A nanobody against a bacterial HTH-type regulator

On its target, a putative bacterial HTH-type transcriptional regulator, this nanobody covers an N-terminal helix bearing hydrophobic and charged side chains, together with nearby loops and the acidic C-terminus. All structures and effects on binding described here are computed predictions, not laboratory measurements.

Target sequence: MKIMRRELAGESPIKLWREYRSLTQQELAKKAAISKPYLSQIETGKRQGKVETLSAIARALDVPLDVLVD

Starting nanobody: QVQLVETGGGLVQAGGSLRLSCVASGGTYDTRLMGWFRQAPGKERDFVAGIYKSGGGTYYQDSVKGRFTISRDNAKNTVYLQMNSLKPEDTAVYYCKARLRVAPLSPYGETVWGRGTLVTVSS

A model of the two together, with the target as the first chain:
């Protein structure tokens, strides 16, 4: 519930699930094998991640990819 | 660009029912997430209910759970709010909100508000 309300307010699903898992951007980036600046750009919408990157983020967050992109 | 138009508001007695509709128009958009908010006089807009386009489910504010049902018709780009057992405290302007998918496989999207529809519940 709280995640949906924040997503409707415009917040990134990746940020919301990262915070739900109690991970910093640095920790999630490390788990997904990407740089922190790249993750930050994906979270803010400045950059669209490739499908492989988004899948790695989903695995690192232990959620299905659909939760992050659909 | 995208416009959301709410319909179905009106005056109803306590205990009654109303069905709100919200149609998204103004282009071909993929609405990942749609929902309803309401604003009572003198209060901030508050979340009522939300629904994902697929698989992700429905969610309700506690005060409406069991009384309100959100649903959607993806072919019509329409979301519905069935409001049963209405109470005077449900009186508000109801706003539709959508989160649009800006690109395929993008976790980021823009949000857009409707213009609102007034629901008045008399005791």

Numbering is sequential along each chain, not by an antibody scheme. At the start, binder Leu33, Phe37, Phe47 and Tyr52 cover a patch formed by target Met4 and Leu8, while binder arginines meet target Glu7 and Asp70. All changes are to the binder.

Trial 1 combines R32H, V102P, P104G and L105G. Arg32 in CDR1 forms a salt bridge with target Glu7 and lies against Asp70. In CDR3, Pro104 and Leu105 contact target Gln48 and Val51, while Val102 has no steady partner. Predicted affinity falls. No reliable binding mode emerges; a lost charge or an altered loop could be responsible.

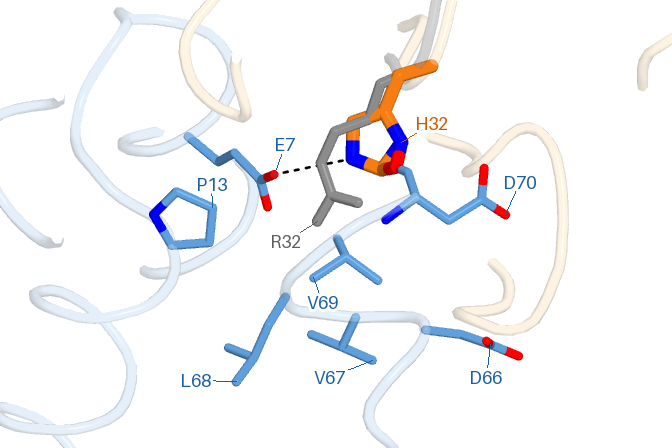
R32H near target Glu7 and Asp70, with the old side chain gray, the new one orange and target residues blue. Dashes in these pictures mark polar contacts in a single prediction; a bond that most other predictions lack is treated as absent in the text.

Trial 2 makes L33V, G57K, R99S and L105W. Leu33 rests on target Met4, Glu7 and Leu8, Gly57 grazes target Met4, and Leu105 meets target Val51. Arg99 hydrogen-bonds to the target backbone at Glu7 and Glu11. Predicted binding is reduced. The complex is too uncertain to interpret, and no single change can be blamed.

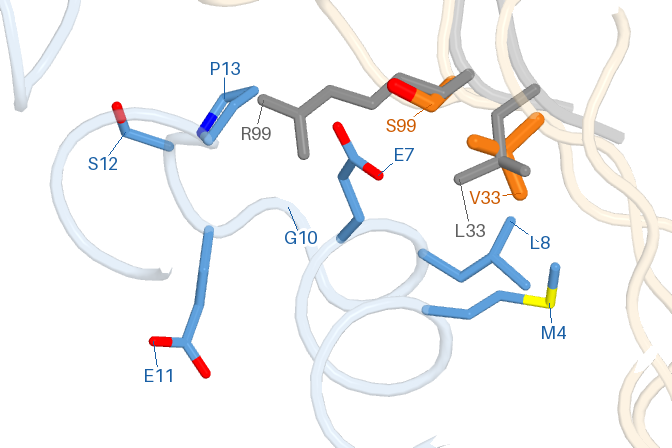
R99S and L33V near target Met4, Glu7, Leu8 and Glu11.

Trial 3 tests R32Q alone, replacing the arginine paired with target Glu7. The change is expected to reduce affinity. The new contacts are uncertain, but neutral glutamine cannot form a salt bridge, which suggests that charge matters here.

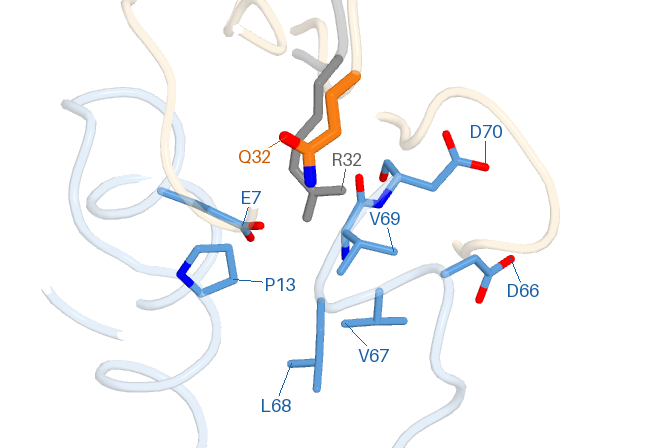
R32Q beside target Glu7 and Asp70.

Trial 4 brings D30R and R32K to CDR1, and G55I and G57M to CDR2. Of the old residues, only Arg32 makes substantial contacts, with target Glu7 and Asp70. Predicted affinity rises, and this becomes the running best. Lys32 now pairs with both acids and hydrogen-bonds to the backbone of target Val67. Ile55 and Met57 brush the surface around that valine, while Arg30 finds no steady partner. The lysine is a plausible source of the gain, though its effect is not isolated.

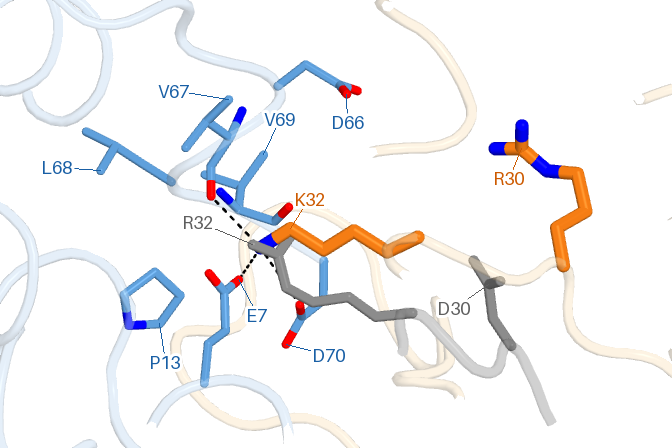
R32K and D30R, with target Glu7, Val67 and Asp70.

Trial 5 applies L33F, I51T, I55L and L105K. Leu33 sits on the target helix and Leu105 on target Val51 and Leu54, while both isoleucines make only glancing contact. Predicted affinity falls sharply. The nanobody cannot be placed reliably; crowding of the helix by phenylalanine is one possible cause.

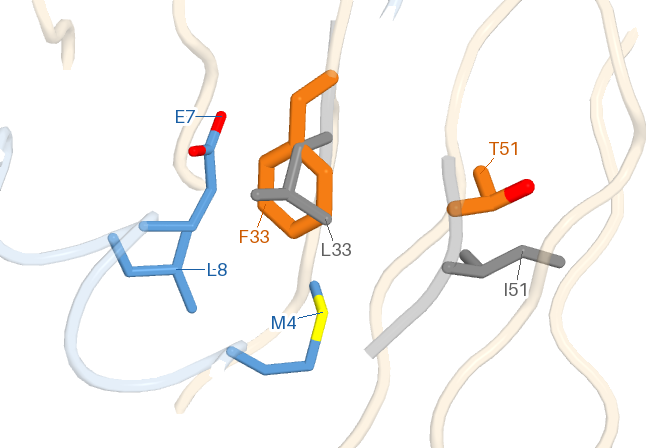
L33F and I51T near target Met4, Glu7 and Leu8.

Trial 6 isolates L33V, shortening the side chain that lies on target Met4, Glu7 and Leu8. Predicted binding is improved, and the change is kept. Val33 retains the two hydrophobic partners but no longer rests on the glutamate, and binder Tyr52 gains a hydrogen bond to target Trp17. A smaller side chain may let its neighbors settle more closely. The loss in trial 2 therefore probably involves the other changes.

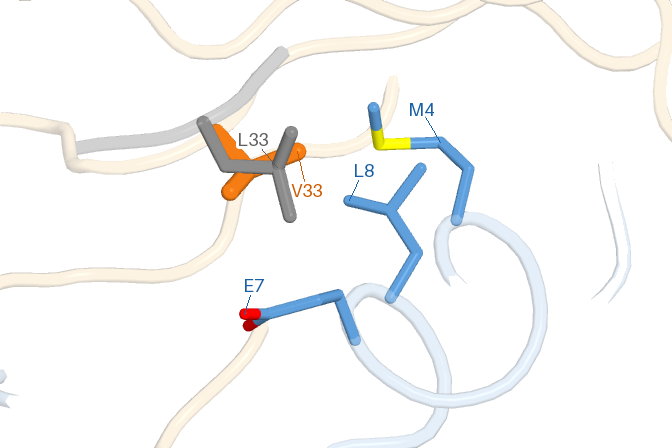
L33V against target Met4, Glu7 and Leu8.

Trial 7 pairs Y108I with T111G in CDR3. Tyr108 has no stable contact in the running best, whereas Thr111 leans on target Leu8. Predicted binding is greatly reduced. Ile108 only skims target Gly10, and Gly111 loses the leucine contact. Glycine may both remove useful packing and loosen the loop.

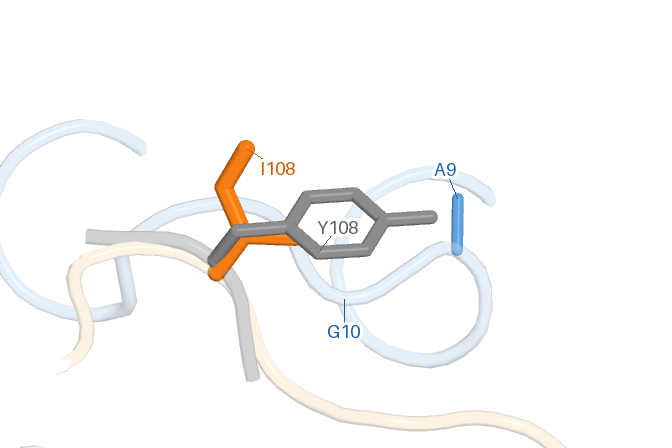
Y108I near target Ala9 and Gly10.

Trial 8 introduces G50H in CDR2 and A98E in CDR3, where small residues lightly touch target Met4 and Leu8, respectively. A large fall in predicted affinity follows. His50 presses against the helix, while binder Val33, Phe47 and Tyr52 all lose their packing against target Met4. Histidine seems to displace better partners, and Glu98 may add the cost of a charge beside a leucine.

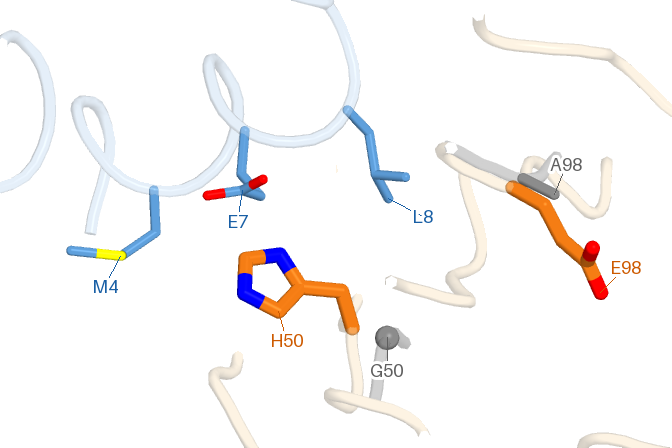
G50H and A98E beside target Met4, Glu7 and Leu8.

Trial 9 makes Y52Q and V102F. Tyr52 in CDR2 contacts target Met4 and Val67 and hydrogen-bonds to Glu7 and Trp17; binder Val102 just reaches target Asp70. The pair is expected to reduce affinity greatly. No dependable structure results, but glutamine is unlikely to reproduce the ring's packing.

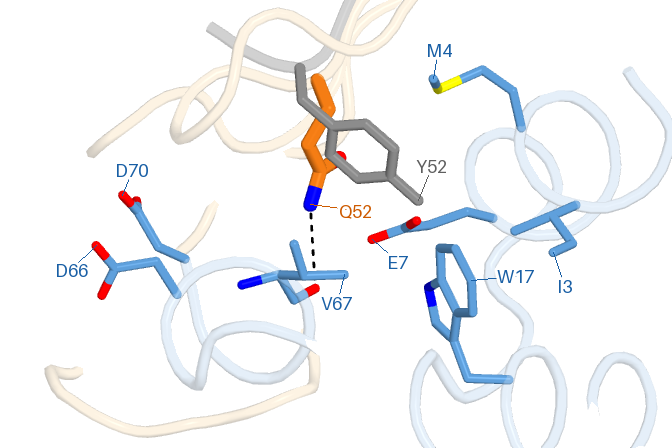
Y52Q among target Met4, Glu7, Trp17 and Val67.

Trial 10 tests R99K alone. In the running best, Arg99 forms salt bridges with target Glu7 and Asp70 besides its backbone hydrogen bonds. Predicted affinity falls steeply. Lys99 keeps the Glu7 bridge but loses Asp70 and the bond to the Glu7 backbone, and binder Lys32 also loses its Asp70 bridge. Charge alone appears insufficient: arginine's broad guanidinium group can reach more partners at once.

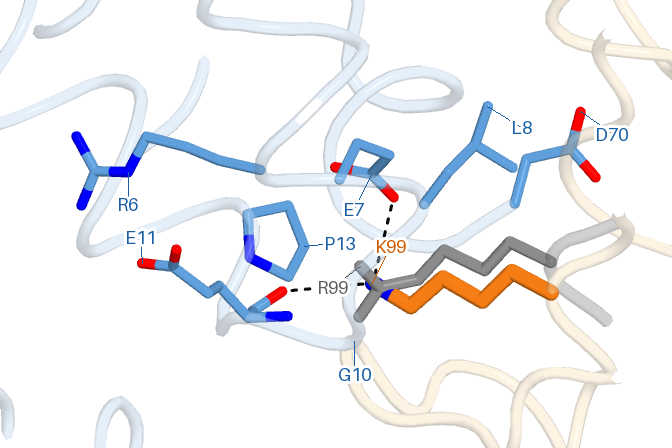
R99K among target Glu7, Glu11 and Asp70.

Trial 11 combines Y52F, M57W, K97S and L105W. Tyr52 hydrogen-bonds to target Glu7 and Trp17, and Met57 rests on that tryptophan. Lys97 bonds to the backbone of target Leu8, and Leu105 touches target Leu54. Predicted binding is much reduced. The binding geometry is unresolved, though removing the tyrosine hydroxyl and lysine amine plausibly costs hydrogen bonds.

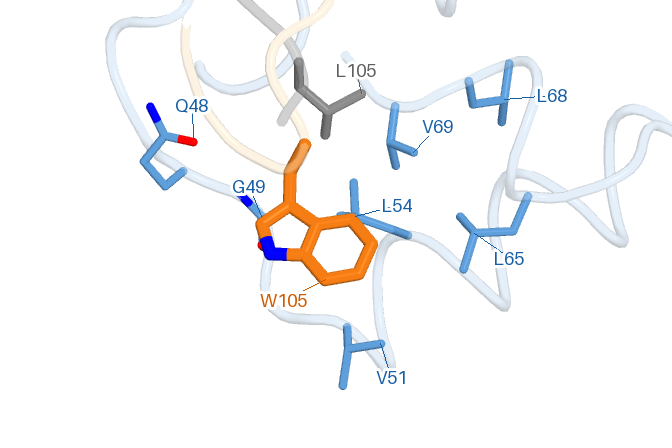
L105W near target Val51 and Leu54, with the variant laid onto the earlier design's pose.

Trial 12 couples R99K with R101P. Arg99 bridges target Glu7 and Asp70, while Arg101 pairs with target Asp66. Predicted affinity falls far below that of the running best. No clear arrangement is found; proline may compound the lysine's penalty by removing a charge and constraining CDR3.

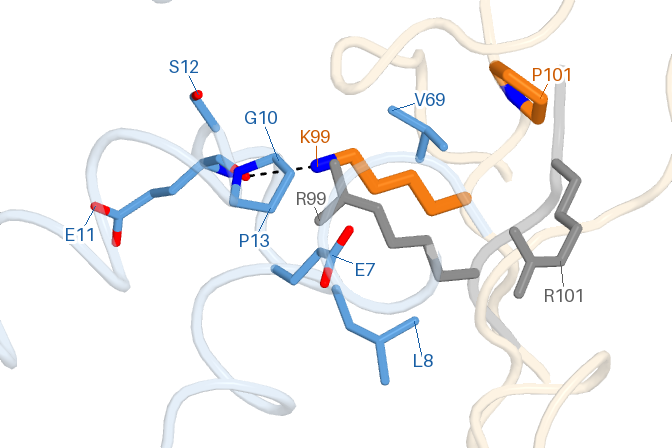
R99K and R101P, with target Glu7, Glu11 and Val69.

Trial 13 makes K32A, L100S, A103I and Y108R. Lys32 links target Glu7 and Asp70; binder Leu100 and Ala103 graze the latter, and Tyr108 has no steady partner. Predicted binding is strongly reduced. Ala32 merely touches target Asp70, Ser100 and Ile103 make no lasting contact, and Arg108 meets target Gly45. Binder Arg99 and Arg101 also lose salt bridges, suggesting that the lysine may support a wider network.

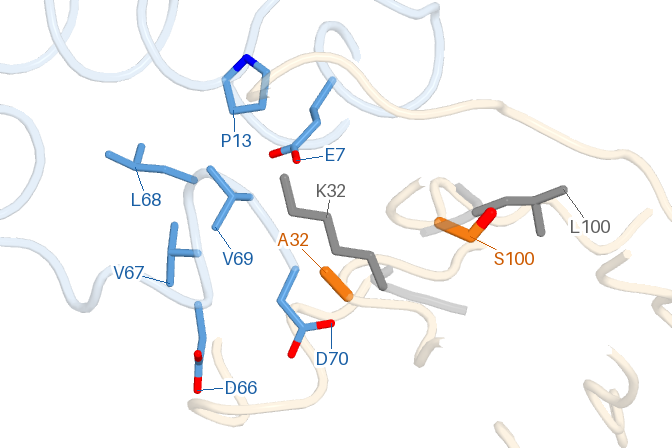
K32A and L100S near target Glu7, Asp66 and Asp70.

Trial 14 joins G50E, at the glycine next to target Met4, with R101L, at the arginine paired with target Asp66. These changes are expected to reduce affinity markedly. The contacts cannot be assigned, but both make the binder less positive, which probably suits this acidic site poorly.

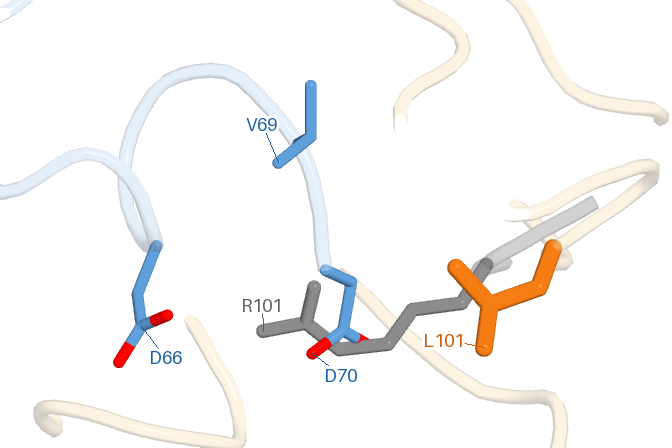
R101L near target Asp66, Val69 and Asp70.

Trial 15 combines L105G and Y108R in CDR3. Leu105 lies against target Leu54, while Tyr108 lacks a steady contact. Predicted affinity rises, and both changes are carried forward. Gly105 gives up its contact, Arg108 rests on target Gly45, and binder Val102 settles onto target Asp70. A more flexible, more positive loop may fit better, but the two effects are not separated.

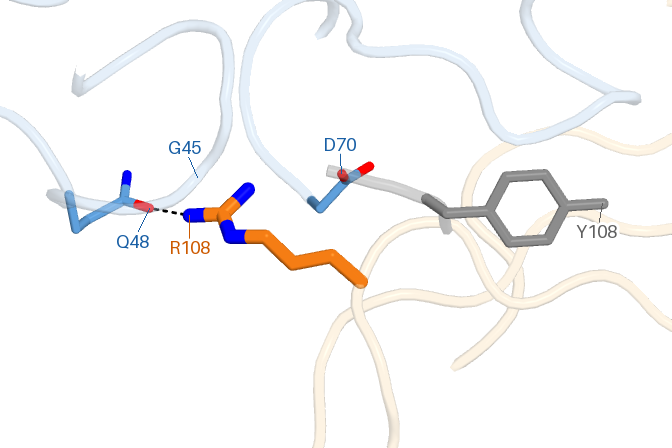
Y108R near target Gly45, Gln48 and Asp70, with the old binder laid onto the new pose.

Trial 16 tests G109S, at a CDR3 glycine that skims target Gly10 and Asp70. Predicted binding is reduced. Ser109 gains packing against the aspartate, but binder Arg108 and Thr111 lose target Gly45 and Leu8. Even a small side chain may shift this loop.

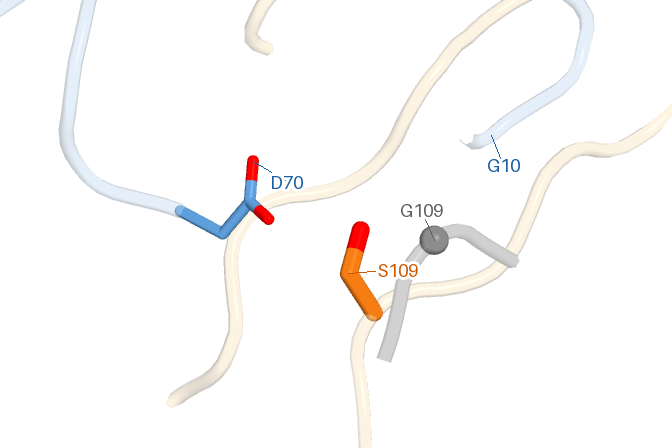
G109S near target Gly10 and Asp70.

The overall best is the design from trial 15, carrying D30R, R32K, L33V, G55I, G57M, L105G and Y108R. Its interface is confidently modelled, and its predicted binding is greatly improved over the start.

Final nanobody: QVQLVETGGGLVQAGGSLRLSCVASGGTYRTKVMGWFRQAPGKERDFVAGIYKSIGMTYYQDSVKGRFTISRDNAKNTVYLQMNSLKPEDTAVYYCKARLRVAPGSPRGETVWGRGTLVTVSS

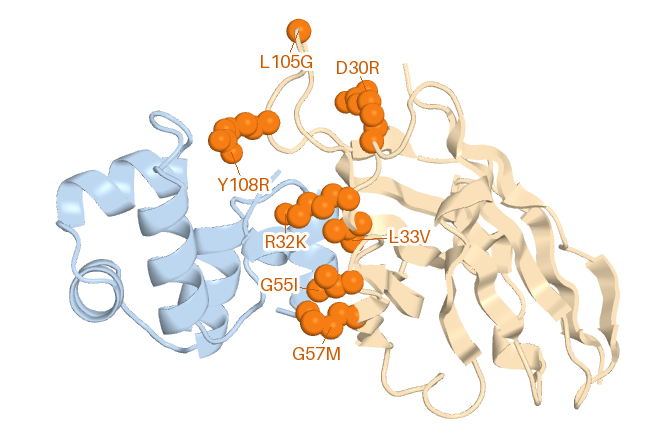
The final complex, with the target pale blue, the binder pale orange and side chains that differ from the start as orange spheres.

Against this target, the predictions favor close hydrophobic packing bordered by well-placed positive charges. Binder Val33, Phe37, Phe47, Tyr59 and Thr111 cover target Met4 and Leu8, with Lys97 bonding to the helix backbone. Binder Tyr52 supplies both a ring for packing and hydrogen bonds to target Glu7 and Trp17. The target's Glu7, Asp66 and Asp70 are best met by lysine at binder position 32 and arginines at 99 and 101, while CDR3 does well with Gly105 and Arg108 together.

The predictions disfavor a neutral residue at binder position 32, lysine at 99 and serine at 109. Less certainly, because the evidence comes from combined changes, they also argue against bulk at 33 or 50, added acids near the helix, and replacing Tyr52 or Arg101.